Student: The target is a flavin reductase family protein from Burkholderiales: MMAPTTVLEYKHENASAQDVAQQIEQQIAQQVAQQIDPQLRTRFVEAMGLNATSVNVITTAGKSGRFGLTVSAFNSVSADPPTLLVCINRRSPACGAILRNEKFAVNILNRAQRHISDTFAGRPTCGEAFDFSCCEWADGITGIPVIKDAVASFECQVEAVHDIGSHTVFIGRAVAVEKSDQQPLMYSRRGYSHLSP

The starting nanobody, numbered sequentially along its chain, is: QVQLVESGGGLVQAGGSLRLSCAASRSVSGIYMMGWYRQAPGKQRELVADITRAGDTYYADSVKGRFTIARDNAKNTAYLQMNSLKPEDTAVYYCNAVLGSGKLERLWGQGTQVTVSS

The predicted pose of the binder on its target:
């Protein structure tokens, strides 16, 4: 419902309905601009960096090729049925690879696997970025390679996809799960860390 | 119901060029990827090229440097420019689109014959 305003009273003699609508739109735009915190993005990134997360490598493979990518944006959605999500930058080749193969795996890295994280983050300490020769692999039930000795691995079929801002959210239905007694590699405050015993 | 409308195939001499087009039959949101697969007689269907909504492209090794894929997101249309065509490119080319709104869905076109004579 458009609120009746005194704007119609002040300029009614020379203003059309179109002119009044444009003034209202400009007032709304000004209110939105005044509410935009120019530092909000910076504060958001800084605060999110304090969140301690596991370090995960997303892998996918199929007849059309394979790819791996280090992410922190991983979470459980439901146990019934077993469902998880990962968020991947839309510019990453991983998005196309996952869509092409329609399946992916999540590998939670252990604390001795920092070099694997660096490789699939595009910042290898040795060798080439995104090079699968950086570690040992096991064959997943779905044909997706999973990282040997990961804390856990989840093989998923892609159930749903959502574009939100700069990222694509992949909803995955887990169809195979492996786990180990390894301790997880953690990440917080722009650095790797470990859980205390 | 969404259908993919394909055009642009035909007969061409080796070294020539063709441009394939694929348009969704109506406007839909959530076309995450569009591309082409091809199938020659007696062979399995193989991916040729695809392009995500963000513009990231993939090309099979056999076509890199010769084929270019592009996409007009406003028109929900993809284009495959095929240059320096070889007889081994002869196949039926199938447009493919990946949609998401709830469950992930993959759509296929009817196929377009491309024949490259020597």

Tutor: All structures here, and all verdicts on whether binding rises, falls or holds, are computed rather than measured.

Student: The first step is Y32F/D50I. In CDR1, Y32 lies against target V161, H162 and D163 and hydrogen-bonds to the V161 backbone. In CDR2, D50 forms a salt bridge with target R100. What happens?

Tutor: Predicted binding is much weaker, and no reliable pose emerges. Losing either the hydroxyl or the charge could be responsible.

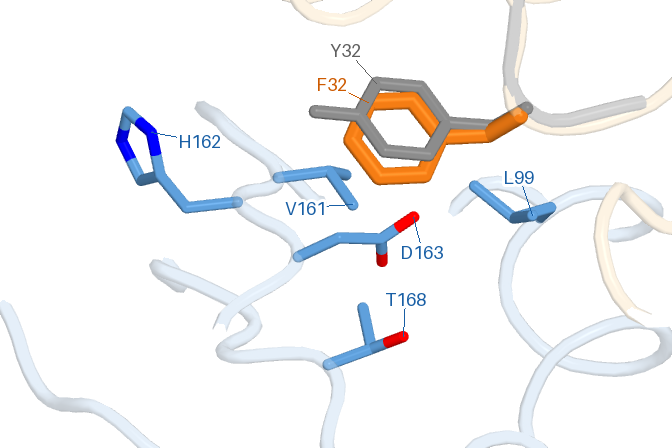
Y32F on the earlier pose near target V161, H162 and D163, with old side chains gray, new ones orange and target residues blue. These views use one predicted model apiece and draw its polar contacts as dashes; the discussion ignores those that don't recur across predictions.

Student: What about R106H in CDR3? R106 forms a salt bridge with target E102 and hydrogen-bonds to the target backbone at L99 and R100.

Tutor: The variant is predicted to bind more weakly. Histidine hydrogen-bonds to E102, but the salt bridge and both backbone bonds disappear, probably because it is shorter and mostly uncharged.

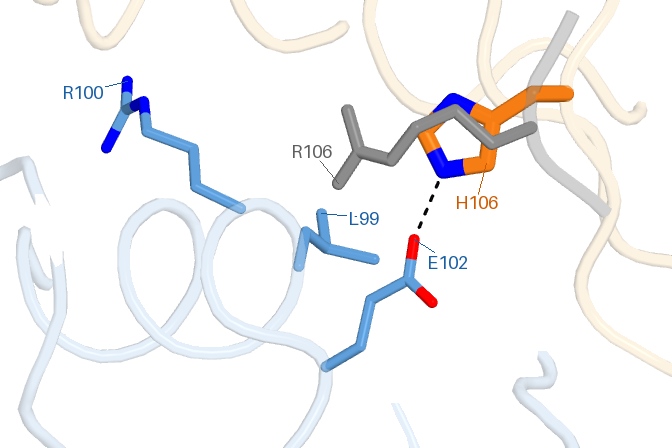
R106H beside target L99, R100 and E102.

Student: And L104R/R106E? Besides changing R106, this replaces a CDR3 leucine that rests on target V158 and V161 and pairs backbones with E159.

Tutor: Predicted binding is far weaker. R104 keeps those contacts and takes over the bridge to target E102, but E106 puts a negative charge near that same glutamate. Repulsion and the loss of R106's bonds are plausible causes, though neither mutation is isolated.

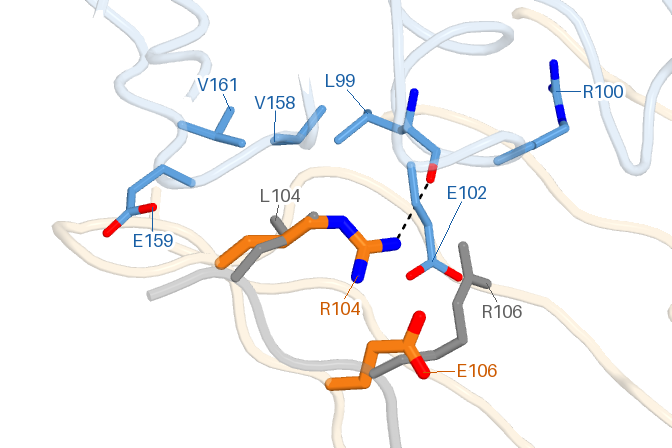
L104R/R106E with target L99, R100, E102, V158, E159 and V161.

Student: Suppose we try Y58D/R106H. Y58, in CDR2, leans on target R100 and hydrogen-bonds to the backbone of target S64.

Tutor: That is predicted to bind much more weakly than the incumbent, still the starting design. The pose moves, D58 touches R100 but misses S64, and H106 again holds only target E102. Since R106H alone costs less, losing the tyrosine probably adds to the damage.

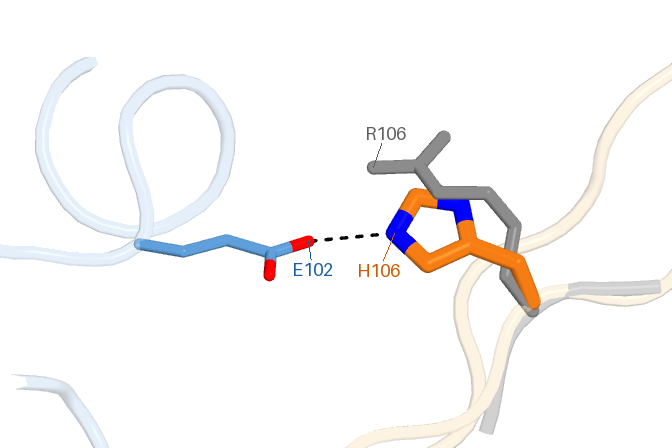
R106H near target E102, with the old binder overlaid on the new pose.

Student: How does D50L fare alone, replacing the partner of target R100?

Tutor: Much weaker binding is predicted, with no trustworthy pose. Leucine is similar in size but cannot balance arginine's charge, so the salt bridge looks essential. That could also account for Y32F/D50I.

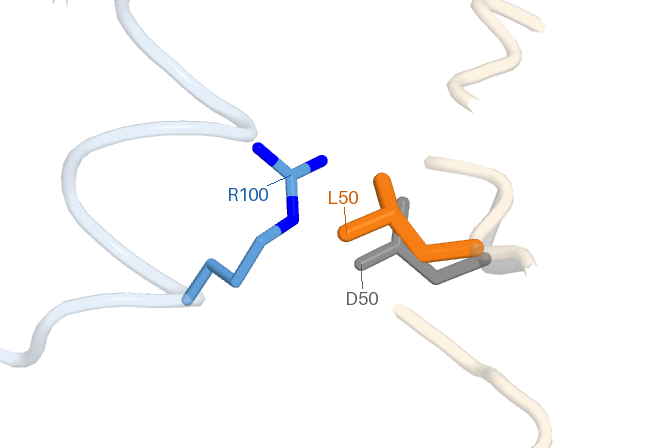
D50L on the earlier pose, beside target R100.

Student: What of T52H? This CDR2 threonine only grazes target G96.

Tutor: Predicted binding becomes far weaker, and the complex cannot be modelled with confidence. So slight a contact doesn't explain that; perhaps threonine suits a tight space or supports the loop.

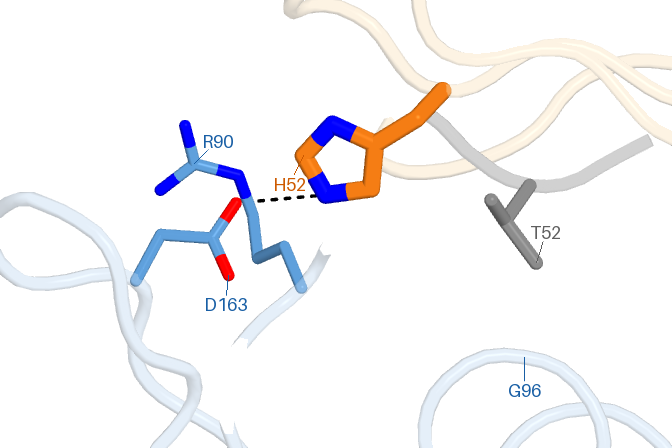
T52H with target R90, G96 and D163.

Student: Next is L104M, at the leucine on target V158 and V161.

Tutor: This design is predicted to bind more tightly and becomes the incumbent. Methionine keeps both valine contacts and the backbone bond to target E159, and also reaches E102, while binder Y32 gains contact with target L99. A longer, flexible, nonpolar chain seems to fit this patch more fully.

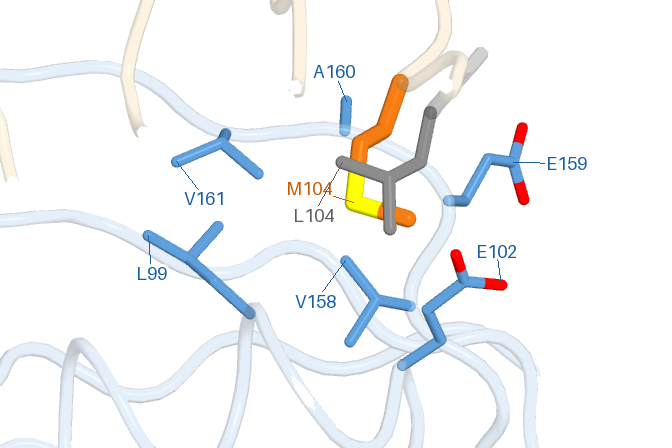
L104M among target L99, E102, V158, E159, A160 and V161.

Student: Now S29N/Y58E? S29, in CDR1, brushes target D19, while Y58 contacts target S64 and R100.

Tutor: Predicted binding is much weaker. N29 finds no lasting partner. E58 still touches R100 and hydrogen-bonds to S64, but the pose shifts and framework L47 leaves R100. I suspect an acid cannot replace the ring's broad surface, although S29N may contribute.

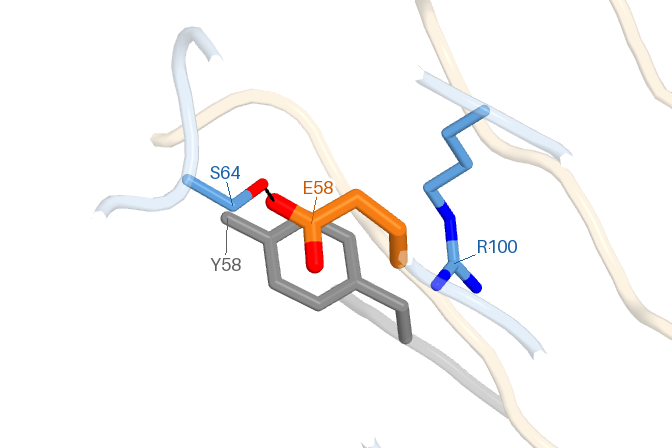
Y58E beside target S64 and R100.

Student: What does S101G do? That CDR3 serine has no persistent contact with the target.

Tutor: It makes predicted binding stronger, so it joins L104M in the incumbent. Binder G101 and G102 both form backbone hydrogen bonds with target V161, while Y32 gives up its own bond there and its contact with target L99. Glycine's flexibility probably lets the loop settle against the target strand.

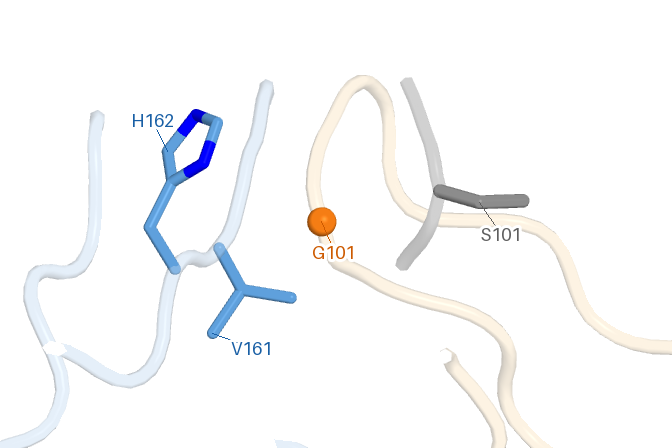
S101G near target V161 and H162.

Student: And its CDR3 neighbor, with K103P? The lysine skims target E159 and A160.

Tutor: Predicted binding is essentially unchanged, and the incumbent stays. Proline makes the same faint contacts, suggesting that the lysine's charge adds little.

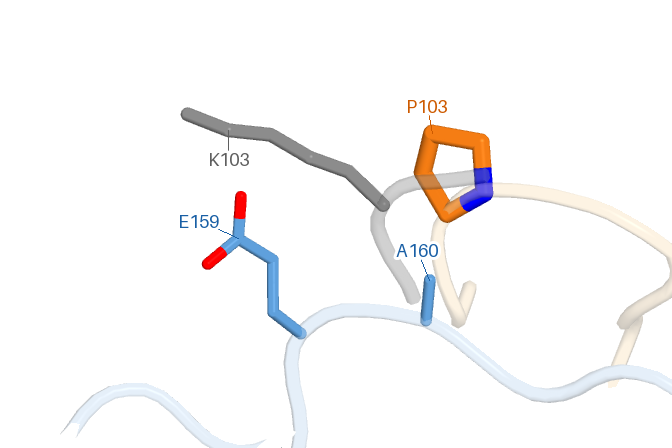
K103P beside target E159 and A160.

Student: Consider T52N/R53H in CDR2. T52 lightly touches target G96. R53 forms a salt bridge with target D163 but sits near the positive target R90.

Tutor: The pair is predicted to bind far more weakly. N52 just reaches R90, and H53 rests on R90 and D163, with a hydrogen bond replacing the bridge. Binder M33 also loses target L99 and R100. Easing the repulsion apparently doesn't compensate, but either mutation could be to blame.

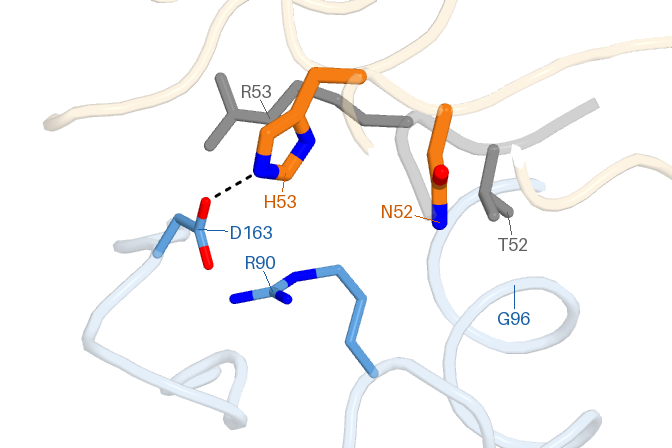
T52N/R53H with target R90, G96 and D163.

Student: How about V98F/L99M in CDR3? Binder V98 is marginally in contact with target L99, as is binder L99 with target V161.

Tutor: Predicted binding turns out much weaker. F98 presses on target L99 and V161, while M99 has no stable contact. The pose changes, and binder L47 and R106 lose their contacts with target R100. The bulky ring may push the binder out of place, though it isn't tested alone.

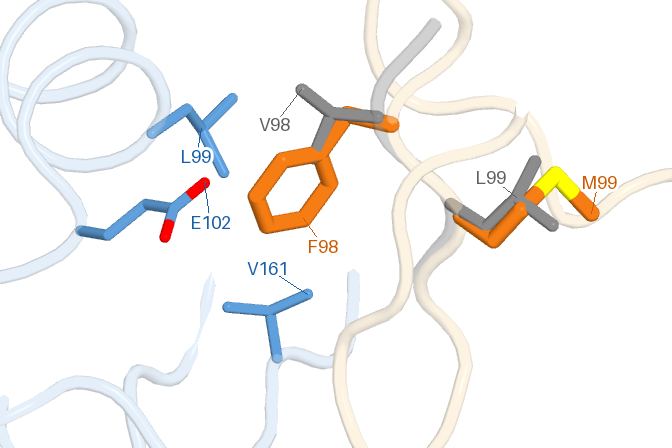
V98F/L99M with target L99, E102 and V161.

Student: What happens with G102S, where the glycine's backbone bonds to target V161?

Tutor: Predicted binding holds about level, and the incumbent keeps glycine. Serine loses that bond and only brushes target E159, A160 and H162, so this particular bond appears dispensable.

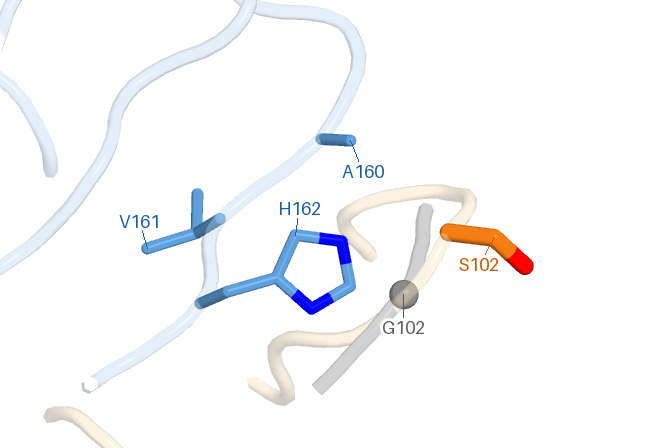
G102S near target A160, V161 and H162.

Student: And M33L/D56V? M33, in CDR1, sits against target L99 and R100; D56, in CDR2, hardly reaches target P93.

Tutor: Tighter binding is predicted, and both mutations enter the incumbent. L33 keeps methionine's partners, V56 lies against target R91, and binder Y32 regains target L99. Better nonpolar packing, including along the arginine's hydrocarbon stem, is a likely reason, but the credit can't be divided.

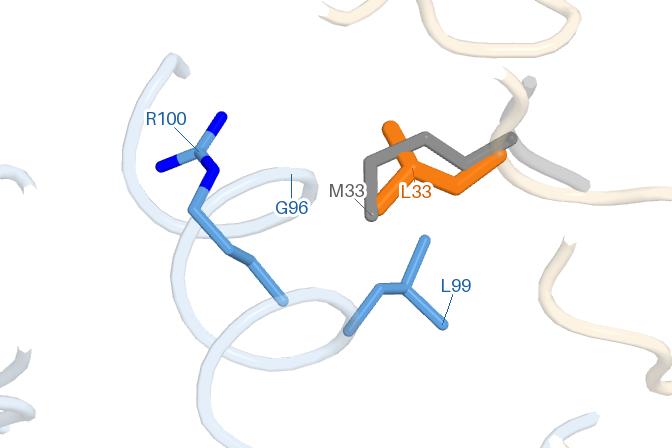
M33L with target G96, L99 and R100.

Student: What about Y58W? The tyrosine now rests on target S64 and R100 without its hydrogen bond.

Tutor: There is no appreciable change in predicted binding, so tyrosine stays. Tryptophan covers the same two residues, consistent with an aromatic face being what matters here.

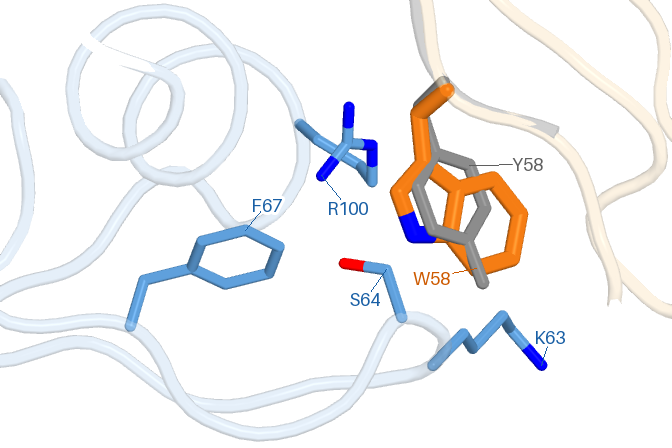
Y58W with target K63, S64, F67 and R100.

Student: Which design comes out best?

Tutor: The incumbent carrying M33L/D56V/S101G/L104M, which has a confidently modelled interface and is predicted to bind much more tightly than the start: QVQLVESGGGLVQAGGSLRLSCAASRSVSGIYLMGWYRQAPGKQRELVADITRAGVTYYADSVKGRFTIARDNAKNTAYLQMNSLKPEDTAVYYCNAVLGGGKMERLWGQGTQVTVSS

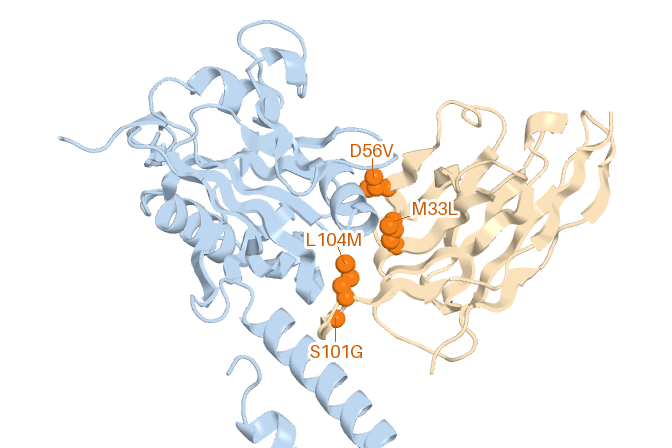
The final complex, with the target pale blue, the binder pale orange and the changed side chains as orange spheres.

Student: So what does this target want from a binder?

Tutor: The predictions favor complementary charges surrounded by close packing. Target R100 is central: it wants an acid at binder position 50, with L33, L47 and an aromatic residue at 58 around it. Arginine at 106 suits target E102 and the backbone of target L99 and R100. R53 pairs with target D163, though its value is never tested alone.

Along the target strand from V158 to D163, the models favor methionine at binder 104 and glycine at 101, with Y32 lying across V161 to D163. Leucine at 33 and valine at 56 are favored as a pair. Binder positions 102 and 103 tolerate serine and proline, respectively.

The predictions argue against a nonpolar residue at 50, histidine at 52 and giving up arginine at 106. Acids at 58, asparagine at 52 and phenylalanine at 98 also look risky, although each appears only alongside another mutation.